# Mutating a nanobody against an Austwickia transcriptional regulator

The target, a transcriptional regulator from Austwickia or possibly one domain of it: MEEFNKLIHSPIRLKILALLAGTNQTTHAHLQEVLGISPQHLSKQLKLLSDKGLIVTFKARKEGGSETVVFATPRGLSEFKKHRATLLHILNSLDKSPR

The starting nanobody, numbered sequentially like the target: QVQLVESGGGVVQTGDSLMLSCTVSGHISSNSLLGWFRQTPRKQREFVAAIFYSDDSAIYGNSVKGRFTVSRDNAKNMVYLRMNSLKPEDTAVYFCAVLQNYAGRIITEESFDYWGQGTQVTVSS

This is the structural model for those sequences.
């Protein structure tokens, strides 16, 4: 029985991990833009993922200041892929209803 | 305790390649990052690259992405930084560093628990 990952199954956290699975890395600023949420709200969501070891965040120095870069960890990608597989199984079971 | 020793630095020309090595001794947890930083006299220490101990996946700083590759040889307890297409701005002291247990942390240079003494790379124009 596939386990449903309640941490990942949130509108915001699912989108964060899906983006990282496709792009490898992103920035806090880019996530704010894509998700349309406040910086404080995003930081809380990233904290939840980071506390479970699903992402890491770096404060990277650059000319003119710093930026916060976000990466998925190996566990984060693995747990996301498992969650995606569980969702697909649920949807496929519903699609196979007899007529 | 973890001890780190860098080697492989030197003087090279613009466009050259160079490979740095870091010998890692001591216990490394599965949730560790093994990283490379660099420093010039007039700038703060800059993140270069890191590798996840658990599966050897890698992350890179923007200034080196596409030119540098971090890798690891687990049997030899070695971390490598292969630097291609070197530029004068890559001139720096390069440090190997380890962060034990990255979960729940905002990562800066201060987050890394262990540091080597560094190896000088000089890129001539």
């Amino acid at each position: 029985m596939e386990e449903f990952n309640k941490l990942i199954h949130s509108p915001i956290r699912l989108k964060i991990l899906a983006l990282l699975a496709g792009t490898n890395q992103t920035t806090h600023a880019h996530l704010q833009e894509v998700l349309g949420i406040s910086p404080q709200h995003l930081s809380k969501q990233l904290k939840l993922l980071s506390d479970k070891g699903l992402i890491v965040t770096f404060k990277a120095r650059k000319e003119g200041g710093s930026e916060t870069v976000v990466f998925a960890t190996p566990r984060g990608l693995s747990e996301f892929k498992k969650h995606r597989a569980t969702l697909l199984h649920i949807l496929n079971s519903l699609d196979k209803s007899p007529r | 305790q973890v001890q780190l020793v860098e080697s492989g630095g030197g003087v090279v020309q613009t466009g050259d390649s160079l490979m740095l090595s870091c010998t890692v001794s001591g216990h490394i947890s599965s949730n560790s990052l093994l990283g490379w930083f660099r420093q010039t006299p007039r700038k703060q220490r800059e993140f270069v690259a890191a590798i996840f101990y658990s599966d050897d996946s890698a992350i890179y700083g923007n200034s080196v992405k596409g030119r540098f590759t971090v890798s690891r040889d687990n049997a030899k307890n070695m971390v490598y930084l292969r630097m291609n297409s070197l530029k004068p701005e890559d001139t720096a002291v390069y440090f190997c560093a380890v962060l034990q247990n990255y979960a729940g942390r905002i990562i800066t240079e201060e987050s890394f628990d262990y540091w080597g003494q560094g190896t000088q790379v000089t890129v001539s124009s």

All structures and binding effects here were predicted by computation, with no experimental measurements.

## 1. Positions 33, 52, 57 and 102

The first nanobody mutant combined p.Leu33Pro, p.Phe52His, p.Ser57Leu and p.Tyr102Gln. Leu33, in CDR1, lay against target Phe58. In CDR2, Phe52 covered target Thr73 and Pro74, and Ser57 grazed that proline. Tyr102, in CDR3, rested on target Val56 and Thr73.

The combination was predicted to destabilize the complex severely. No reliable binding arrangement emerged, perhaps because three hydrophobic contacts were altered at once.

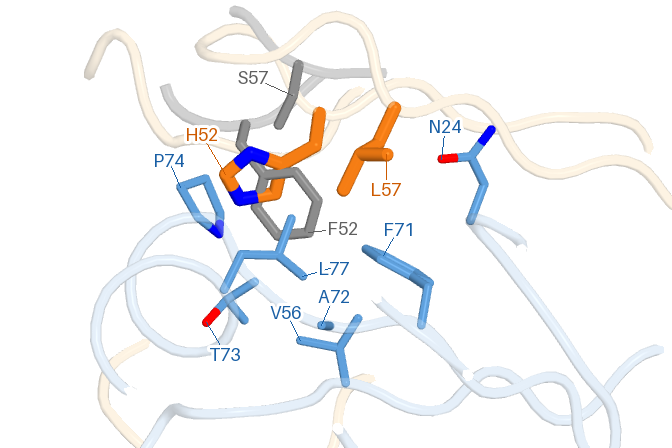
Binder mutations p.Phe52His and p.Ser57Leu near target Phe71, Thr73 and Pro74, with old side chains gray, new ones orange and target residues blue. These views use one predicted model apiece and draw its polar contacts as dashes; the description keeps to bonds found in a majority of the models.

## 2. Position 33

On its own, p.Leu33Val shortened the side chain that met target Phe58.

The calculation disfavored it. Valine made no lasting contact, the nanobody shifted, and its Phe52 and Asp55 left target Pro74. Being one carbon smaller, valine probably could not reach the phenylalanine ring.

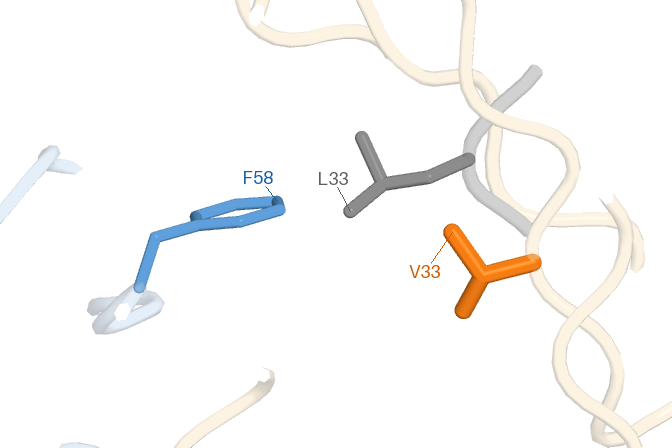
Binder mutation p.Leu33Val beside target Phe58.

## 3. Positions 52, 54, 59 and 109

Next came p.Phe52Ile, p.Ser54Arg, p.Ile59Arg and p.Glu109Trp. Phe52 and, marginally, Ser54 touched target Pro74. Ile59 sat against target Phe58 and Phe71, while Glu109 formed a salt bridge with target Arg61.

This set was predicted to be highly deleterious, and it yielded no trustworthy model of the complex. Placing a charge against two aromatic rings may have been costly, but no mutation could be singled out.

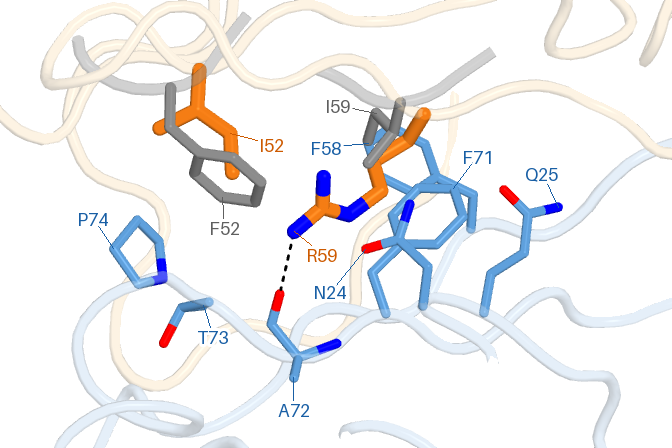
Binder mutations p.Ile59Arg and p.Phe52Ile near target Phe58, Phe71, Thr73 and Pro74.

## 4. Positions 54 and 102

Here p.Ser54Gly removed a side chain that brushed target Pro74, and p.Tyr102Lys replaced the ring lying on target Val56 and Thr73.

The pair was predicted to diminish binding. Neither new residue held on to the target. A flexible, charged lysine was presumably a poor substitute for a flat ring, although the glycine may have contributed.

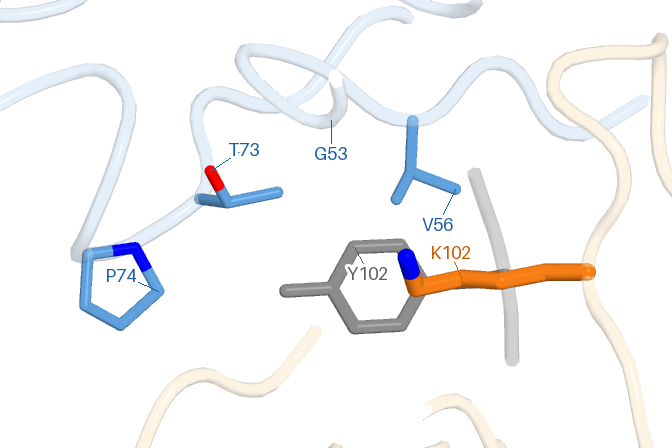
Binder mutation p.Tyr102Lys near target Gly53, Val56 and Thr73.

## 5. Positions 57, 59, 104 and 112

This mutant carried p.Ser57His, p.Ile59Trp, p.Gly104His and p.Phe112His. Ser57 skimmed target Pro74, Ile59 and Phe112 shared target Phe58, and Gly104 hydrogen-bonded through its backbone to target Ser50.

Together they were predicted to be harmful. Yet His57 reached target Asn24 and Leu77, Trp59 met target Gln25 and Phe71, and His104 bonded to target Asp51. These gains apparently did not repay the lost Ser50 bonds and the thinner cover on Phe58, which Trp59 left and His112 hardly reached.

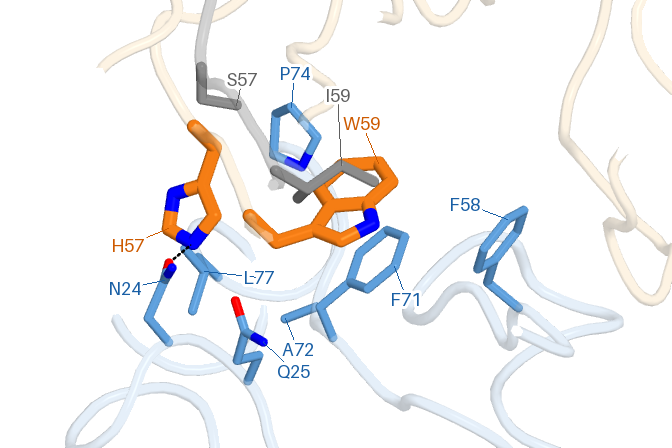
Binder mutations p.Ile59Trp and p.Ser57His near target Asn24, Gln25, Phe58, Phe71 and Leu77.

## 6. Positions 33 and 57

With p.Leu33Tyr and p.Ser57Gln, larger side chains replaced the leucine on target Phe58 and the serine at the edge of target Pro74.

The complex was predicted to be destabilized. Both newcomers settled on target Phe71, and Gln57 bonded to the backbone of target Ala72. However, the nanobody moved, pulling its Phe52 and Tyr102 off target Thr73, so the added bulk may have displaced better contacts.

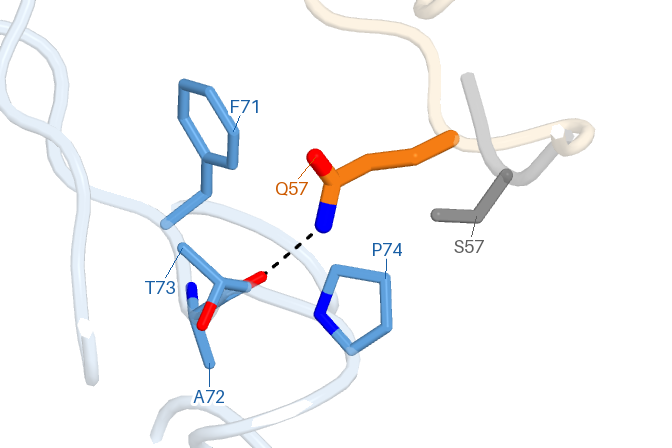
Binder mutation p.Ser57Gln near target Phe71, Ala72 and Pro74.

## 7. Position 31

The single mutation p.Asn31Asp altered a CDR1 residue that had no persistent contact with the target.

It was predicted to boost binding, and this mutant replaced the starting nanobody as the best design so far. Asp31 formed a salt bridge with target Arg75, and framework Gln44 gained a hydrogen bond to target Arg61. Aspartate is nearly the same shape as asparagine, so it probably added an attraction without crowding anything.

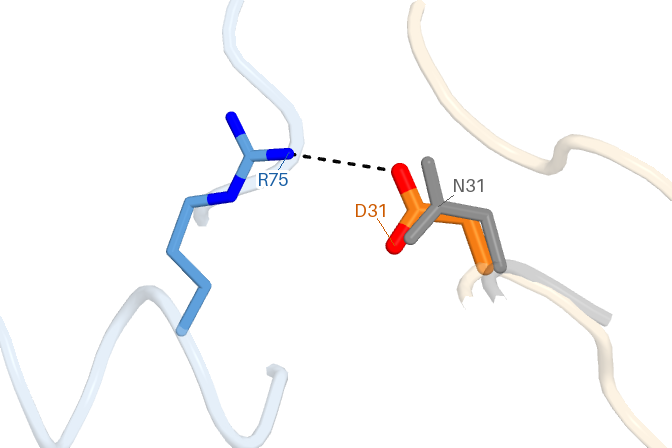
Binder mutation p.Asn31Asp beside target Arg75.

## 8. Position 102

With Asp31 carried forward, p.Tyr102Ser removed the ring covering target Val56 and Thr73.

The calculation strongly disfavored this mutant. Serine found no stable partner and the nanobody changed position. A hydroxyl without the ring was evidently insufficient, suggesting that tyrosine's broad surface helped seat CDR3.

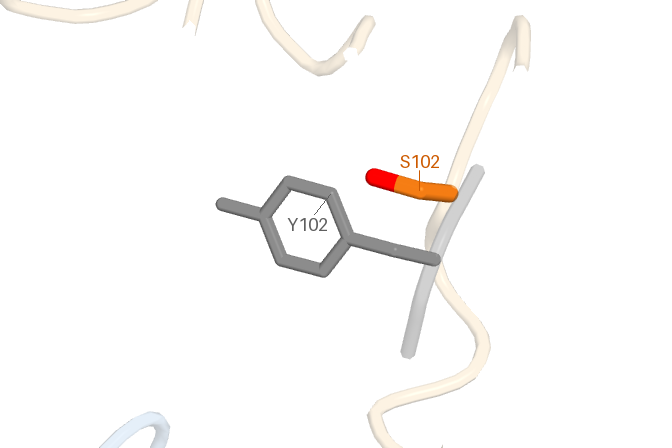
Binder mutation p.Tyr102Ser, with the earlier binder overlaid on the mutant's pose.

## 9. Position 59

Now p.Ile59Trp was tried alone. In the best design so far, Ile59 leaned on target Phe71.

The larger residue was predicted to be deleterious. Tryptophan kept that contact, but binder Phe112 lost target Phe58 and binder Gln44 no longer rested on target Arg61. Although binder Glu109 gained a salt bridge to that arginine, the bulky ring seemed to disturb the surrounding fit.

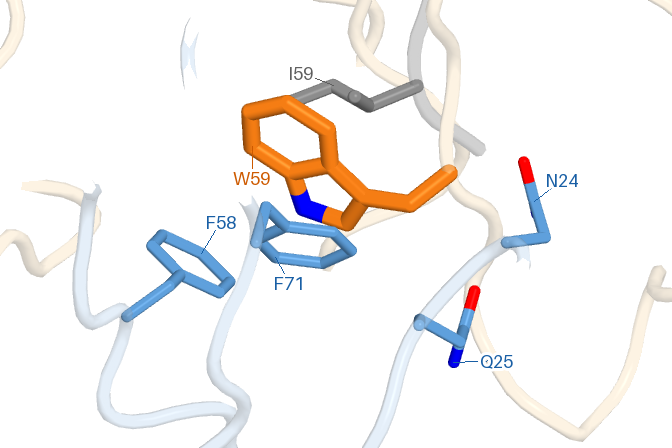
Binder mutation p.Ile59Trp near target Gln25, Phe58 and Phe71.

## 10. Positions 104 and 105

Two CDR3 neighbors changed through p.Gly104Asp and p.Arg105Ile. Gly104 made backbone hydrogen bonds to target Ser50, while Arg105 only grazed target Ser50 and Thr57.

Binding was predicted to diminish. Ile105 found target Lys47, but Asp104 lost the glycine's bonds. As with histidine earlier, a side chain here may have obstructed the close backbone approach, though neither replacement was tested alone.

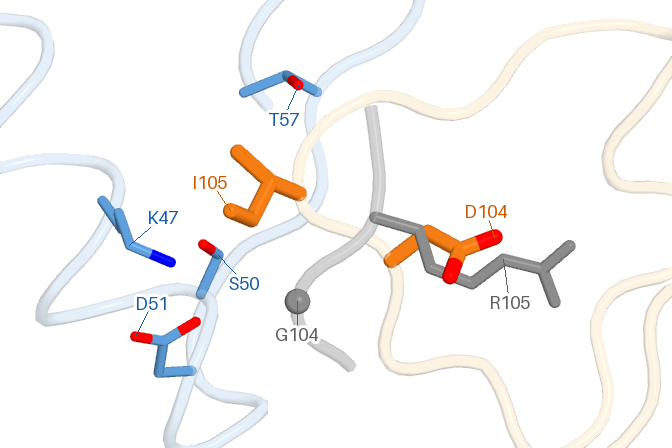
Binder mutations p.Arg105Ile and p.Gly104Asp near target Lys47, Ser50, Asp51 and Thr57.

## 11. Position 106

The mutation p.Ile106Val trimmed a CDR3 residue in glancing contact with target Thr57 and Lys59.

It was predicted to be essentially neutral and was not retained. Valine still brushed Thr57, and small gains and losses elsewhere appeared to cancel. Isoleucine's extra carbon probably contributed little.

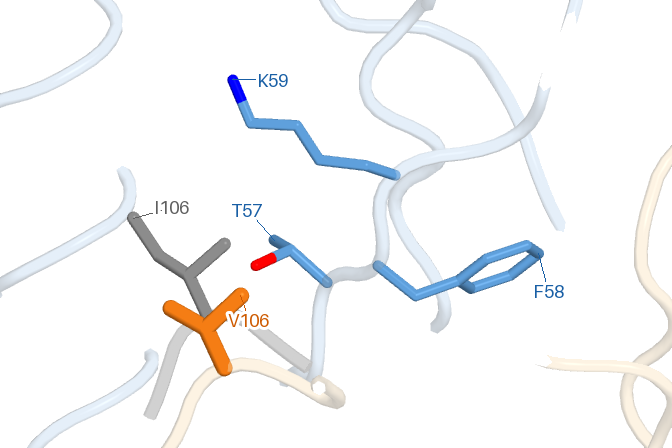
Binder mutation p.Ile106Val near target Thr57, Phe58 and Lys59.

## 12. Positions 33 and 54

This mutant paired p.Leu33Val with p.Ser54Asp. In the best design so far, Leu33 only just reached target Phe58, as Ser54 did target Pro74.

The pair was predicted to be very harmful. Both contacts disappeared, the nanobody shifted, and its Tyr102 left target Val56. Valine had also displaced the binder when tried alone, and a charge near the nonpolar proline may have compounded the problem.

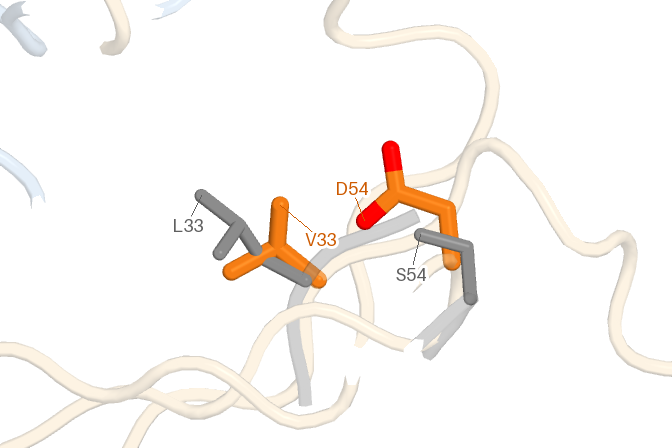
Binder mutations p.Ser54Asp and p.Leu33Val, with the earlier binder overlaid on the mutant's pose.

## 13. Positions 58 and 103

Two alanines became polar with p.Ala58Ser and p.Ala103Gln. The first lightly touched target Asn24, and the second target Ser50, Asp51 and Gly53.

The result was disfavored by the calculation. Ser58 made a backbone hydrogen bond to target Asn24 and Gln103 pressed on target Gly53, but binder Gly104 lost one bond to target Ser50. Glutamine may have crowded this close approach.

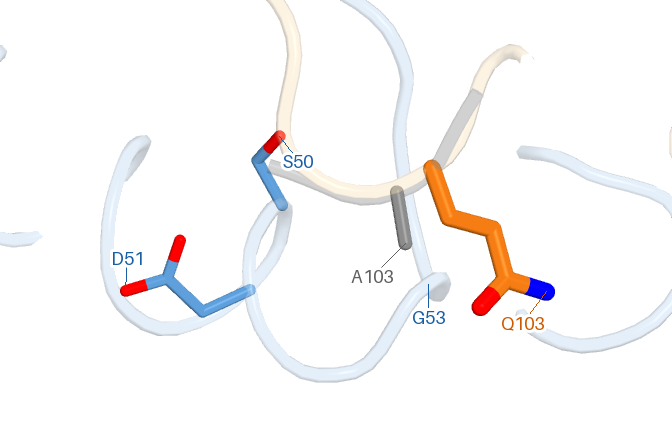
Binder mutation p.Ala103Gln near target Ser50, Asp51 and Gly53.

## 14. Position 102

With p.Tyr102Leu, an aliphatic side chain replaced the ring on target Val56 and Thr73.

Leucine was predicted to destabilize the complex. It merely skimmed target Gly53. Taken with the serine result, this suggested that the site needed tyrosine's reach and flat shape, and that hydrophobicity alone was not enough.

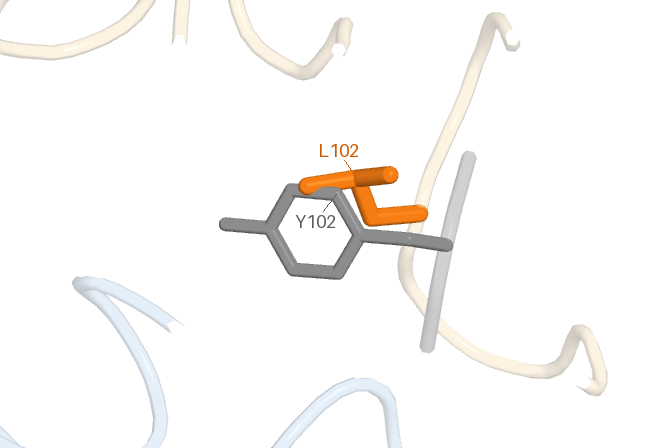
Binder mutation p.Tyr102Leu, with the earlier binder overlaid on the mutant's pose.

## 15. Positions 55 and 107

The mutations p.Asp55Trp and p.Ile107Phe introduced two aromatic residues. Asp55 lay on target Pro74. Ile107 contacted target Val56 and Phe58, and its backbone paired with target Thr57 and Lys59.

They were predicted to diminish binding sharply. Phe107 preserved the isoleucine's contacts and Trp55 added target Thr73, while binder Phe112 left target Phe58 and binder Gly104 lost a bond to target Ser50. Crowding was plausible, but the contacts did not fully explain so large an effect.

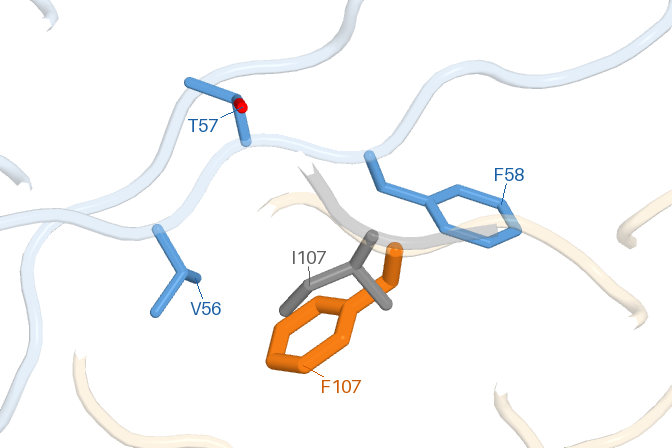
Binder mutation p.Ile107Phe near target Val56, Thr57 and Phe58.

## 16. Positions 32 and 107

Here p.Ser32Ala changed a CDR1 residue with no steady partner, and p.Ile107Gly removed the side chain lying along the target strand from Val56 to Lys59.

The pair was predicted to be beneficial, giving a new best design so far. Gly107 only brushed target Thr57, having lost both the packing and the backbone pairing. Elsewhere, framework Glu46 formed a salt bridge with target Arg61 as binder Gln44 let go, framework Phe47 gained target Phe71, and binder Tyr102 gained target Gly53. A more flexible CDR3 may have let the framework settle against the target, but the share due to each mutation remained unknown.

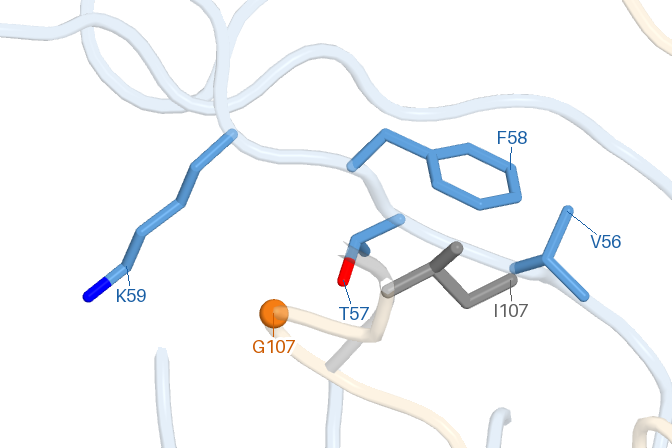
Binder mutation p.Ile107Gly near target Val56, Thr57, Phe58 and Lys59.

## 17. Positions 52 and 59

On top of Asp31, Ala32 and Gly107 came p.Phe52Leu and p.Ile59Phe. Phe52 spanned target Thr73 and Pro74, and Ile59 met target Phe58 and Phe71.

A large destabilization of the complex was predicted. Phe59 kept its partners and added target Val56, but Leu52 held only Pro74, and binder Tyr60 lost its backbone bond to target Gln25. Losing the ring at 52, adding bulk at 59, or both could have been responsible.

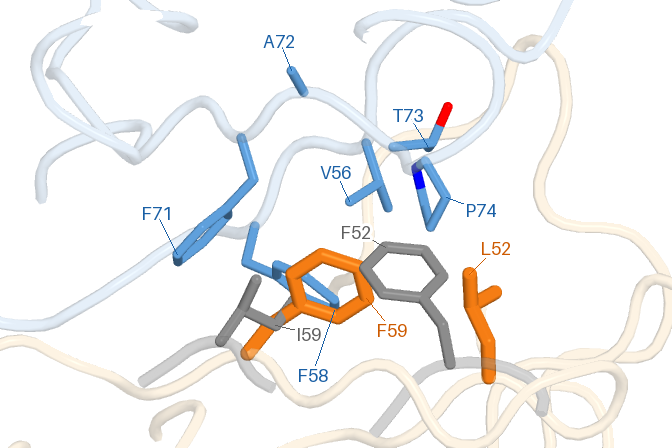
Binder mutations p.Ile59Phe and p.Phe52Leu near target Val56, Phe58, Phe71, Thr73 and Pro74.

## 18. Positions 33, 58, 106 and 109

This mutant combined p.Leu33Ile, p.Ala58Pro, p.Ile106Thr and p.Glu109Asp. Leu33 rested on target Phe58, and Ala58 had no regular partner. Ile106 grazed target Ser50 and Thr57, while Glu109 by now only brushed target Phe58 and Lys59.

The set was favored by the calculation, and all four mutations were kept. Thr106 made a backbone hydrogen bond to target Thr57, and binder Tyr102 extended onto target Arg75. Ile33 lightly touched target Val56 and Phe58, whereas Pro58 and Asp109 made no lasting contact. The new bond may have helped, or proline may have stiffened CDR2, but neither was tested separately.

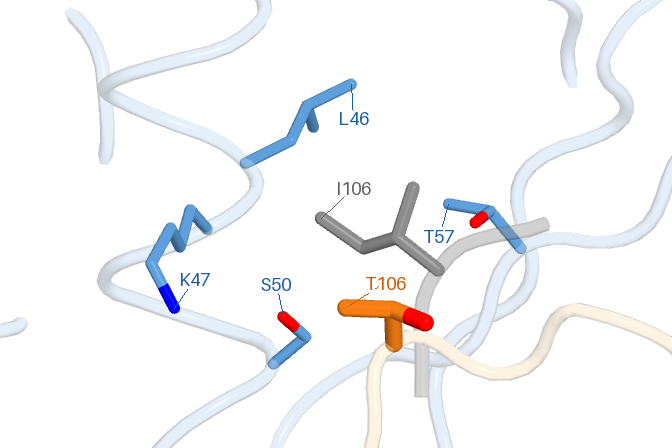
Binder mutation p.Ile106Thr near target Leu46, Lys47, Ser50 and Thr57.

## The resulting design and what the target wanted

Mutant 18 was the best overall, with a confidently modelled interface and a large predicted advantage over the start. It carried p.Asn31Asp, p.Ser32Ala, p.Leu33Ile, p.Ala58Pro, p.Ile106Thr, p.Ile107Gly and p.Glu109Asp.

Its sequence: QVQLVESGGGVVQTGDSLMLSCTVSGHISSDAILGWFRQTPRKQREFVAAIFYSDDSPIYGNSVKGRFTVSRDNAKNMVYLRMNSLKPEDTAVYFCAVLQNYAGRTGTDESFDYWGQGTQVTVSS

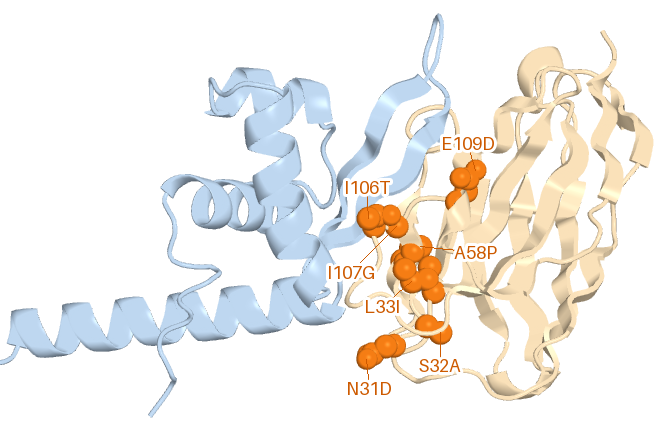
The final complex, with the target pale blue, the binder pale orange and side chains that differ from the start as orange spheres.

The predictions favored hydrophobic cover for target Phe58 and Phe71. Binder Phe47 and Ile59 touched both, with Phe37 and Phe112 also on Phe58. They favored keeping binder Tyr102 across target Gly53, Val56, Thr73 and Arg75, and binder Phe52 over target Thr73 and Pro74, although Phe52 was only ever replaced alongside other mutations.

Around this core, the favored design placed acidic side chains opposite arginines: binder Asp31 at target Arg75, the only gain traced to a single mutation, and binder Glu46 at target Arg61. Backbone hydrogen bonds joined binder Gly104 to target Ser50 and Asp51, binder Thr106 to target Thr57, and binder Phe47 to target Lys59. Small residues appeared to suit binder positions 103, 104 and 107, and leucine or isoleucine position 33.

The predictions argued against giving up the ring at binder position 102, shortening position 33 to valine, or enlarging position 59. Bulkier side chains often made new contacts, yet the calculation repeatedly favored keeping the existing fit.